# Editing a nanobody against a TonB C-terminal domain-containing protein

The target is a TonB C-terminal domain-containing protein from Sandaracinus amylolyticus. Its site comprises a helical stretch near the N-terminus and a proline-rich loop later in the chain. Binding was never measured; all structures and outcomes are computed predictions.

Target sequence: MPEGEEEDVLMDAYAAHVRRYIREYYIRRAQMCFDHESRVDQQAVRGTVVIGFTIQGSGEVTGAQIERNTTGRDALAACLQRQVEDWRLPRPPEGVDELPMQMPFSR

Starting nanobody: QVQLVESGGGLVQAGGSLRLSCAASGRTDDIYVSGWFRQAPGKEREFVAAIVLASGRTYYADSVKGRFTISRDNAKNTVYLQMNSLKPEDTAVYYCAALIFVDDDEPDPPYTTYWGQGTQVTVSS

Folding the sequences together gives this model.
Amino acid sequence: MPEGEEEDVLMDAYAAHVRRYIREYYIRRAQMCFDHESRVDQQAVRGTVVIGFTIQGSGEVTGAQIERNTTGRDALAACLQRQVEDWRLPRPPEGVDELPMQMPFSR
Amino acid sequence: QVQLVESGGGLVQAGGSLRLSCAASGRTDDIYVSGWFRQAPGKEREFVAAIVLASGRTYYADSVKGRFTISRDNAKNTVYLQMNSLKPEDTAVYYCAALIFVDDDEPDPPYTTYWGQGTQVTVSS
């Protein structure tokens, strides 16, 4: 085995799996944050909120932080942050104790 | 379950080319990585090439870089290994592999690999 390449493949695949998992199980609730903010002033919300977080070896999410918010909506970013804090994600490959990740949410 | 069927193996002279195919059937939406391994007689199975299906990113063993190319056709659920500039050292049974993540809370590790039955590649000098 080429040194390090097997781990790179597993981590690349894991990241893809996590993004699909988020789309399947969490994205609808995250979209509700956008819908709620649109109803507050009856205007479409546009822009991106990027939430950074850490996936623990157990699949627990910790350290959710707002990394960027171009929507002008602090309440939207807070809503998304609270969603991410409650996520449970698939466990990373064996030997990975912590994995930092970012998730953009856009409209 | 995922089933993998390899084809395209055979006998070729050194310097020649072969193209291996790996057709996947079953629950193919759950495949995250497709790849090729090979095993020569008396040796351990070794990694050859992989493609991460979501990103298209490819990985190669040092011994095959520049000579082998992995690619995919998602519409046909098929992954290919184009093997050029073949050497006698490439003689082996080539196995297709597919990696699936298991969403069950209990599996350790949280992934499993399905294997094809293999196809023989023989490179004569």
């Amino acid at each position: 085995m080429p040194e390090g390449e097997e781990e790179d493949v597993l981590m690349d695949a894991y990241a893809a799996h996590v993004r699909r998992y988020i789309r399947e199980y969490y994205i609808r609730r995250a979209q509700m944050c956008f819908d709620h903010e649109s109803r507050v002033d009856q205007q479409a919300v546009r822009g991106t909120v990027v939430i950074g977080f850490t996936i623990q070896g157990s699949g627990e999410v910790t350290g959710a932080q707002i990394e960027r918010n171009t929507t002008g909506r602090d309440a939207l970013a807070a809503c998304l942050q609270r969603q991410v804090e409650d996520w449970r994600l698939p466990r990373p490959p064996e030997g990975v104790d912590e994995l930092p990740m970012q998730m953009p949410f856009s409209r | 379950q995922v089933q993998l069927v390899e084809s395209g193996g055979g006998l070729v002279q050194a310097g020649g080319s072969l193209r291996l195919s790996c057709a996947a059937s079953g629950r193919t939406d759950d495949i995250y990585v497709s790849g090729w391994f090979r095993q020569a007689p008396g040796k351990e199975r070794e990694f050859v090439a992989a493609i991460v299906l979501a990103s298209g990113r490819t990985y190669y063993a040092d011994s095959v870089k520049g000579r082998f190319t992995i690619s995919r056709d998602n519409a046909k659920n098929t992954v290919y290994l184009q093997m050029n500039s073949l050497k006698p050292e490439d003689t082996a049974v080539y196995y297709c592999a597919a990696l699936i993540f298991v969403d069950d809370d209990e599996p350790d590790p949280p992934y499993t690999t399905y294997w094809g039955q293999g196809t023989q590649v023989t490179v004569s000098s």

Numbering is sequential along each chain and follows no antibody scheme. Each design edits the running best, initially the starting nanobody, and is compared with it.

## 1. Y32W

Y32W likely disfavors complex formation. In CDR1, Tyr32 lies against target Ala16 and His17 and hydrogen-bonds to His17 and Arg20. The variant cannot be placed reliably, but the larger indole may fit those polar partners poorly.

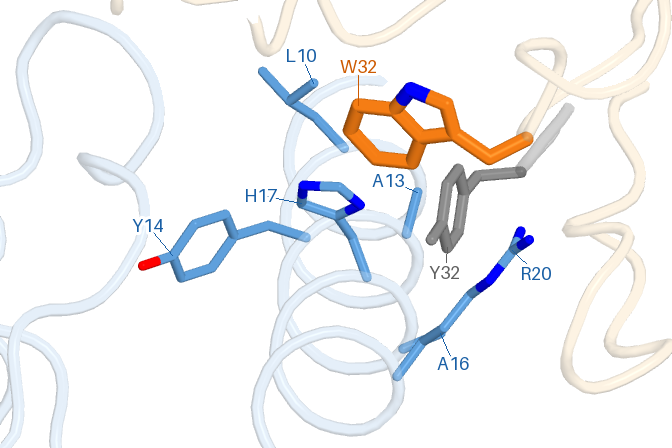
Y32W near target Ala16, His17 and Arg20, with the old side chain gray, the new one orange and target residues blue. The close-ups each come from a single predicted structure, whose polar contacts are dashed; the text counts only contacts that most of the models share.

## 2. D103M

Once D103M is made, the predicted interaction is undermined. CDR3 Asp103 hydrogen-bonds to target His17 and touches Tyr21. The new binding geometry is uncertain, though methionine is a poor replacement for a carboxylate as a hydrogen-bond acceptor.

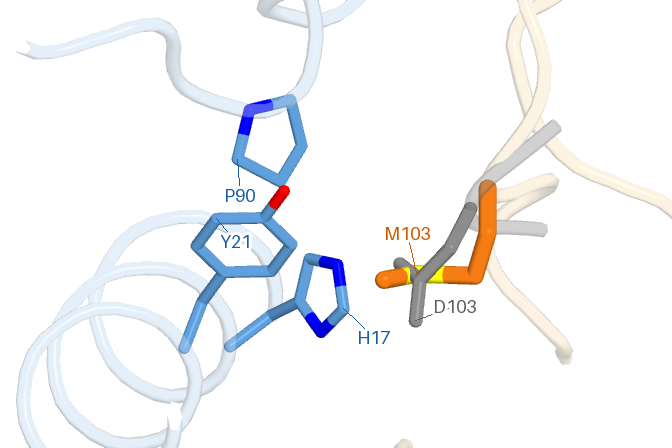
D103M near target His17, Tyr21 and Pro90.

## 3. D108N and Y111D

Computed against the running best, D108N with Y111D is strongly negative for binding. In CDR3, Asp108 forms a salt bridge with target Arg91, and Tyr111 rests on target Leu10. The edits remove a charge pair and an aromatic contact together, and this design, which has no dependable pose, cannot separate their effects.

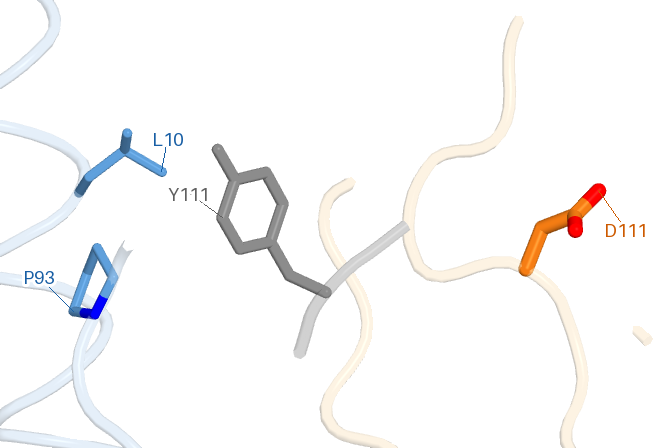
Y111D overlaid on the earlier pose, near target Leu10 and Pro93.

## 4. Y111D

Versus the running best, Y111D alone is predicted to bind far worse, so it suffices to explain the previous loss. The complex is again poorly defined. A short, charged side chain presumably cannot cover target Leu10 as the tyrosine ring does.

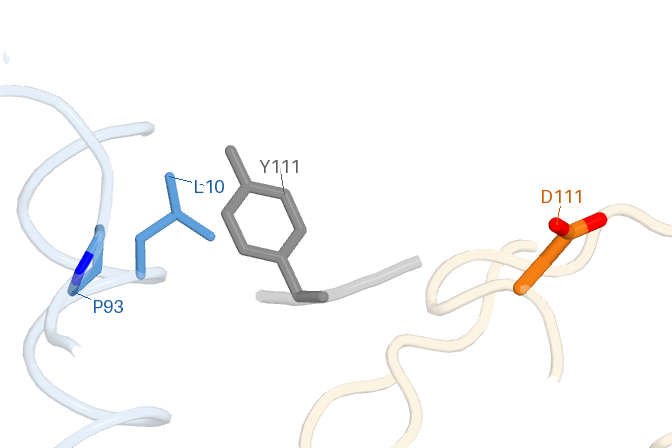
Y111D alone, overlaid on the earlier pose near target Leu10 and Pro93.

## 5. D30G

With D30G in place, the binder underperforms the running best in predicted binding. CDR1 Asp30 pairs with target Arg20. No reliable pose emerges, but glycine cannot make that salt bridge and may also loosen the loop.

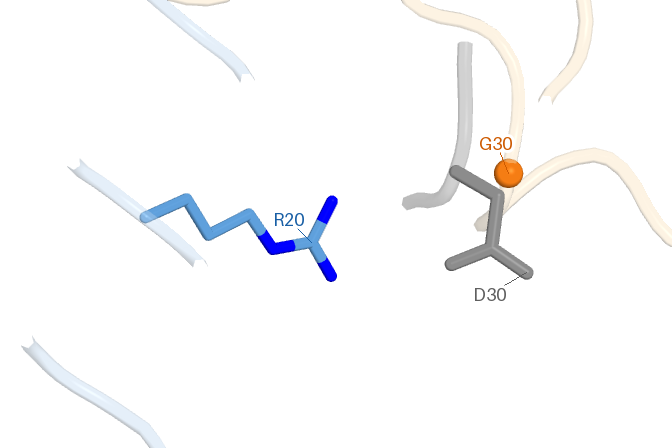
D30G near target Arg20.

## 6. D108S

All told, the D108S variant is expected to bind about as well as the running best. Ser108 only grazes target Arg91, and the binder's Asp103 loses its hydrogen bond to target His17. Asp108 sits near the like-charged target Glu94, so relief of that repulsion may offset the lost salt bridge. The edit is not kept.

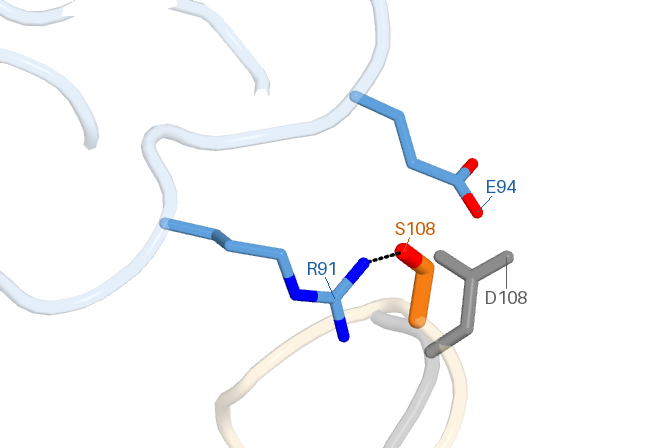
D108S near target Arg91 and Glu94.

## 7. F101R

F101R likely disfavors complex formation by a wide margin. CDR3 Phe101 nests against target Ala13, Tyr14 and His17. The variant's placement is unresolved, but a flexible, charged arginine seems ill suited to this largely nonpolar patch.

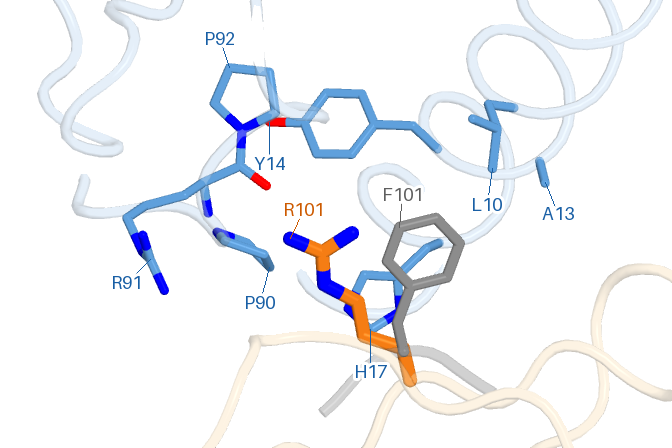
F101R overlaid on the earlier pose, near target Ala13, Tyr14 and His17.

## 8. V52D

Once V52D is made, the modelled interaction weakens. CDR2 Val52 contacts target Asp12. Although no trustworthy pose is available, an aspartate here would probably bring two negative charges together.

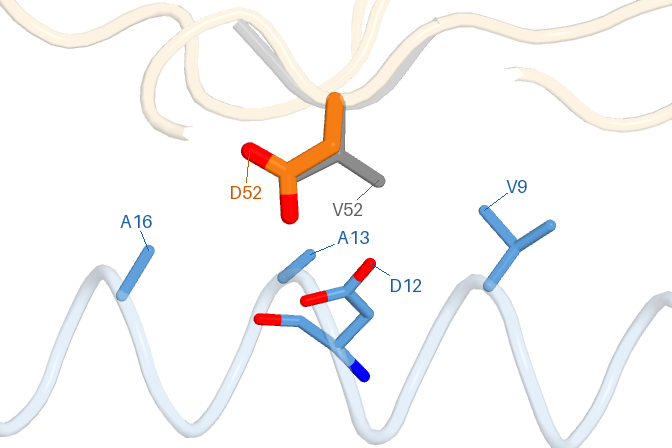
V52D overlaid on the earlier pose, near target Val9, Asp12 and Ala13.

## 9. D29E and D103M

The computed outcome of D29E with D103M is negative for binding, and the pose is uncertain. CDR1 Asp29 bonds to target Arg20 through its backbone, which glutamate could also do. D103M is already unfavorable alone, and D29E does not rescue it.

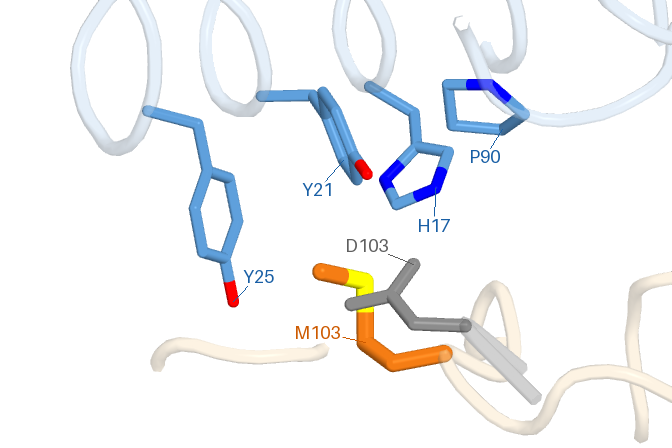
D103M near target His17, Tyr21 and Tyr25.

## 10. D30E and Y32W

Versus the running best, D30E with Y32W is predicted to bind worse. Glutamate retains the charge that pairs with target Arg20, but the model does not establish whether the bridge survives. Y32W could account for the decline by itself.

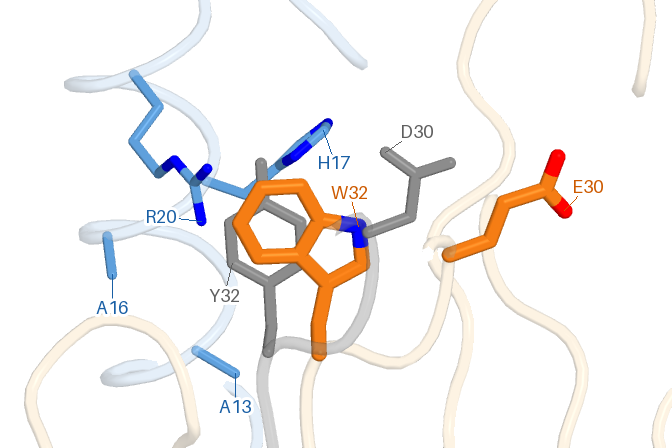
D30E and Y32W near target Ala16, His17 and Arg20.

## 11. F101L and D108W

With F101L and D108W in place, predicted binding falls below the running best. The edits remove the ring facing target Tyr14 and replace the partner of target Arg91 with a bulky indole. The resulting arrangement is unclear, and either edit could be responsible.

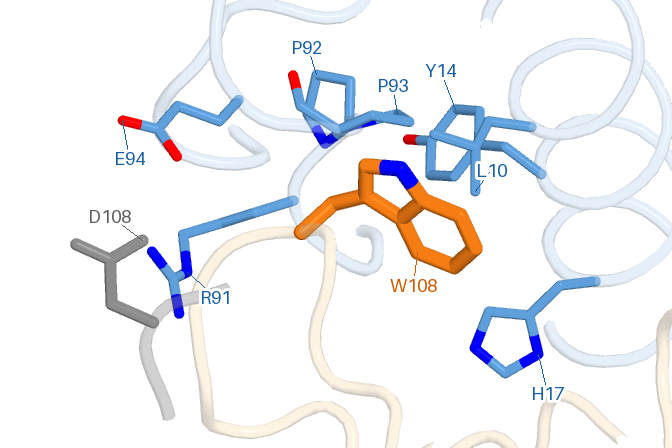
D108W overlaid on the earlier pose, near target Arg91, Pro93 and Glu94.

## 12. F101Y and D103E

All told, the variant with F101Y and D103E is expected to bind more weakly. One edit adds a hydroxyl at the patch around target Tyr14, and the other lengthens the acid that reaches target His17. Both are conservative, suggesting tight geometric demands on at least one, though no firm pose confirms this.

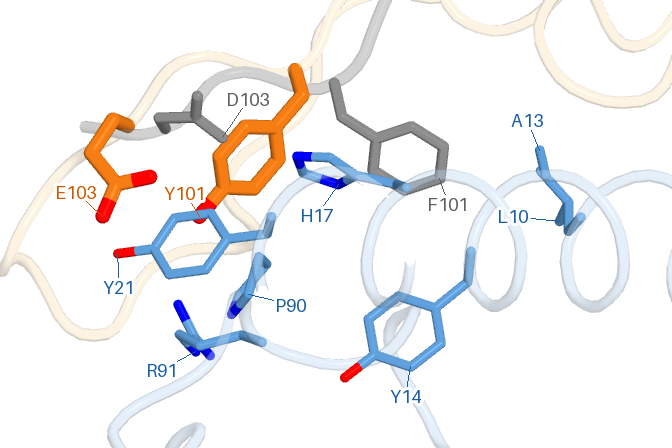
F101Y and D103E near target Tyr14, His17 and Tyr21.

## 13. F101L

F101L alone likely disfavors complex formation strongly, and its pose is unreliable. Leucine is hydrophobic but lacks the flat ring that meets target Tyr14 and His17, so shape appears to matter. The milder loss in design 11 suggests that D108W partly compensates.

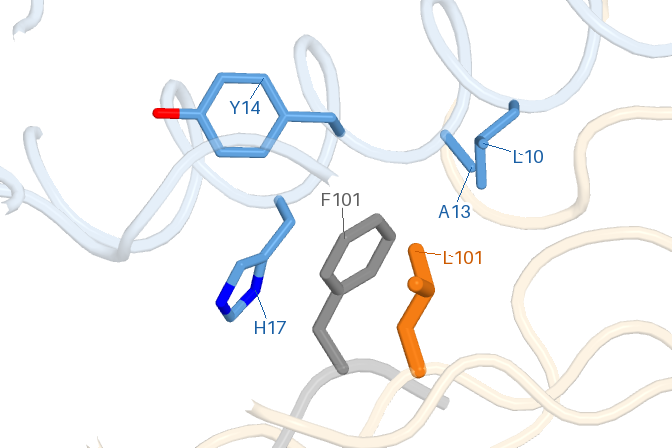
F101L near target Ala13, Tyr14 and His17.

## 14. S34M and P107S

Once S34M and P107S are made, the predicted interaction is greatly strengthened, and this design becomes the running best. CDR1 position 34 has no persistent target contact before or after, while CDR3 Ser107 keeps the proline's backbone hydrogen bond to target Arg91.

The changes appear elsewhere. Framework Phe47 shifts from target Met1 to Glu5 and Glu6, CDR2 Ser55 gains a hydrogen bond to target Asp12, and framework Asp62 no longer lies near the like-charged target Glu5. Altered internal packing or loop flexibility may reseat the nanobody, but neither edit can be credited alone.

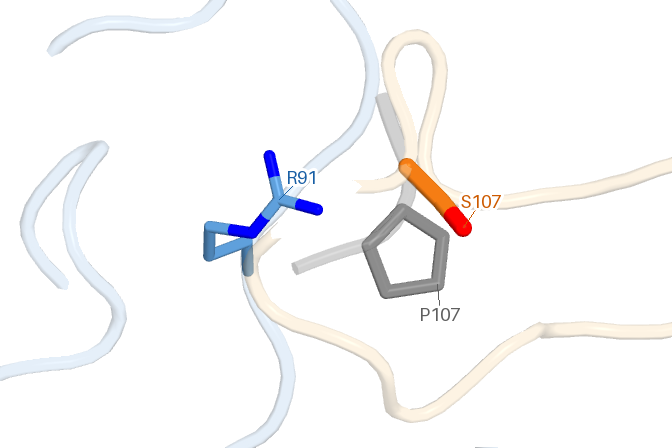
P107S near target Arg91.

## 15. V33A

Computed against the new running best, V33A is positive for binding and is carried forward. CDR1 Val33 presses on target Val9, whereas alanine only brushes Val9 and Ala13. The binder's Leu99 and Phe101 both gain contact with target Leu10, suggesting that the smaller side chain lets CDR3 settle closer to the helix.

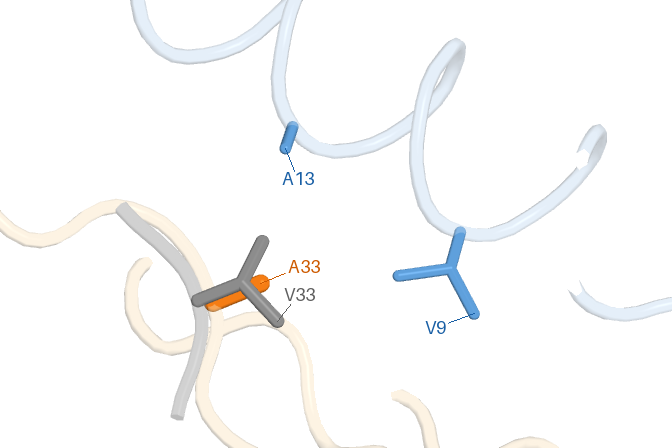
V33A near target Val9 and Ala13.

## 16. Y59S and F101Y

Versus the running best, Y59S with F101Y is predicted to bind far worse, with no well-defined pose. CDR2 Tyr59 spans target Glu5, Asp8, Val9 and Asp12 and hydrogen-bonds to Asp12, a reach serine lacks. The hydroxyl added at binder position 101 may also crowd the patch around target Leu10 and Tyr14. Their contributions cannot be separated.

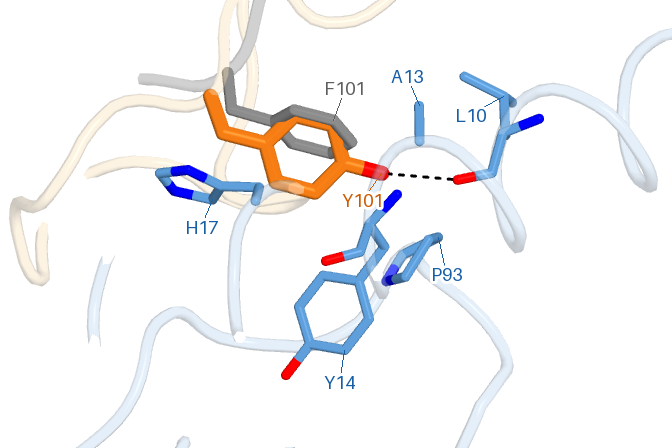
F101Y near target Leu10, Tyr14 and His17.

## 17. Y32F

With Y32F in place, the binder underperforms the running best in predicted binding. Phenylalanine still lies against target Ala16, His17 and Arg20, but loses the contact with Ala13 and the hydrogen bonds to His17 and Arg20. The salt bridge from binder Asp30 to target Arg20 also disappears, so the hydroxyl may help organize this polar cluster.

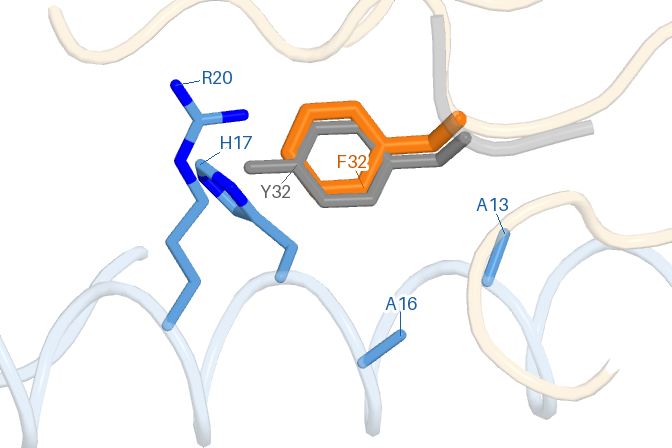
Y32F near target Ala16, His17 and Arg20.

## 18. Y32H

All told, the Y32H variant is expected to bind about as well as the running best, and is not adopted. Histidine touches only target His17 but keeps a hydrogen bond to it. Alongside the phenylalanine and tryptophan results, this suggests that a well-placed polar group matters more here than ring area.

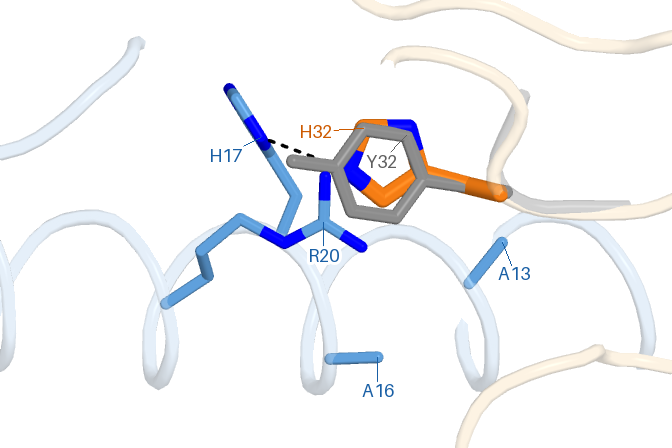
Y32H near target Ala16, His17 and Arg20.

## The final design and what the target favors

The overall best is design 15, carrying V33A, S34M and P107S. Its predicted binding is far better than that of the start, with moderate confidence in the interface.

Final nanobody: QVQLVESGGGLVQAGGSLRLSCAASGRTDDIYAMGWFRQAPGKEREFVAAIVLASGRTYYADSVKGRFTISRDNAKNTVYLQMNSLKPEDTAVYYCAALIFVDDDESDPPYTTYWGQGTQVTVSS

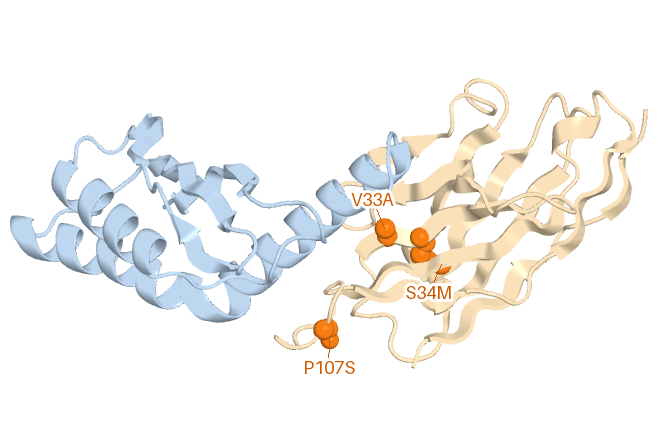
The final complex, with the target pale blue, the binder pale orange and side chains that differ from the start as orange spheres.

The predictions favor aromatic cover of the target helix: binder Phe101 against Leu10, Ala13, Tyr14 and His17, and binder Tyr111 against Leu10 and the loop's Pro93 and Glu94. A small residue at binder position 33 appears to help this packing. Target His17 and Arg20 favor polar partners, namely tyrosine or histidine at position 32 and the aspartates at 30 and 103.

At the helix's acidic end, the model pairs binder Lys65 with target Glu5, and binder Ser55, Arg57 and Tyr59 with target Asp12, although none is tested alone. Target Arg91 is held by backbone hydrogen bonds from binder Asp104 and Ser107, and its salt bridge to position 108 appears dispensable.

The predictions argue against arginine or leucine at binder position 101, aspartate at 52 or 111, phenylalanine or tryptophan at 32, and removing the carboxylate at 30 or 103.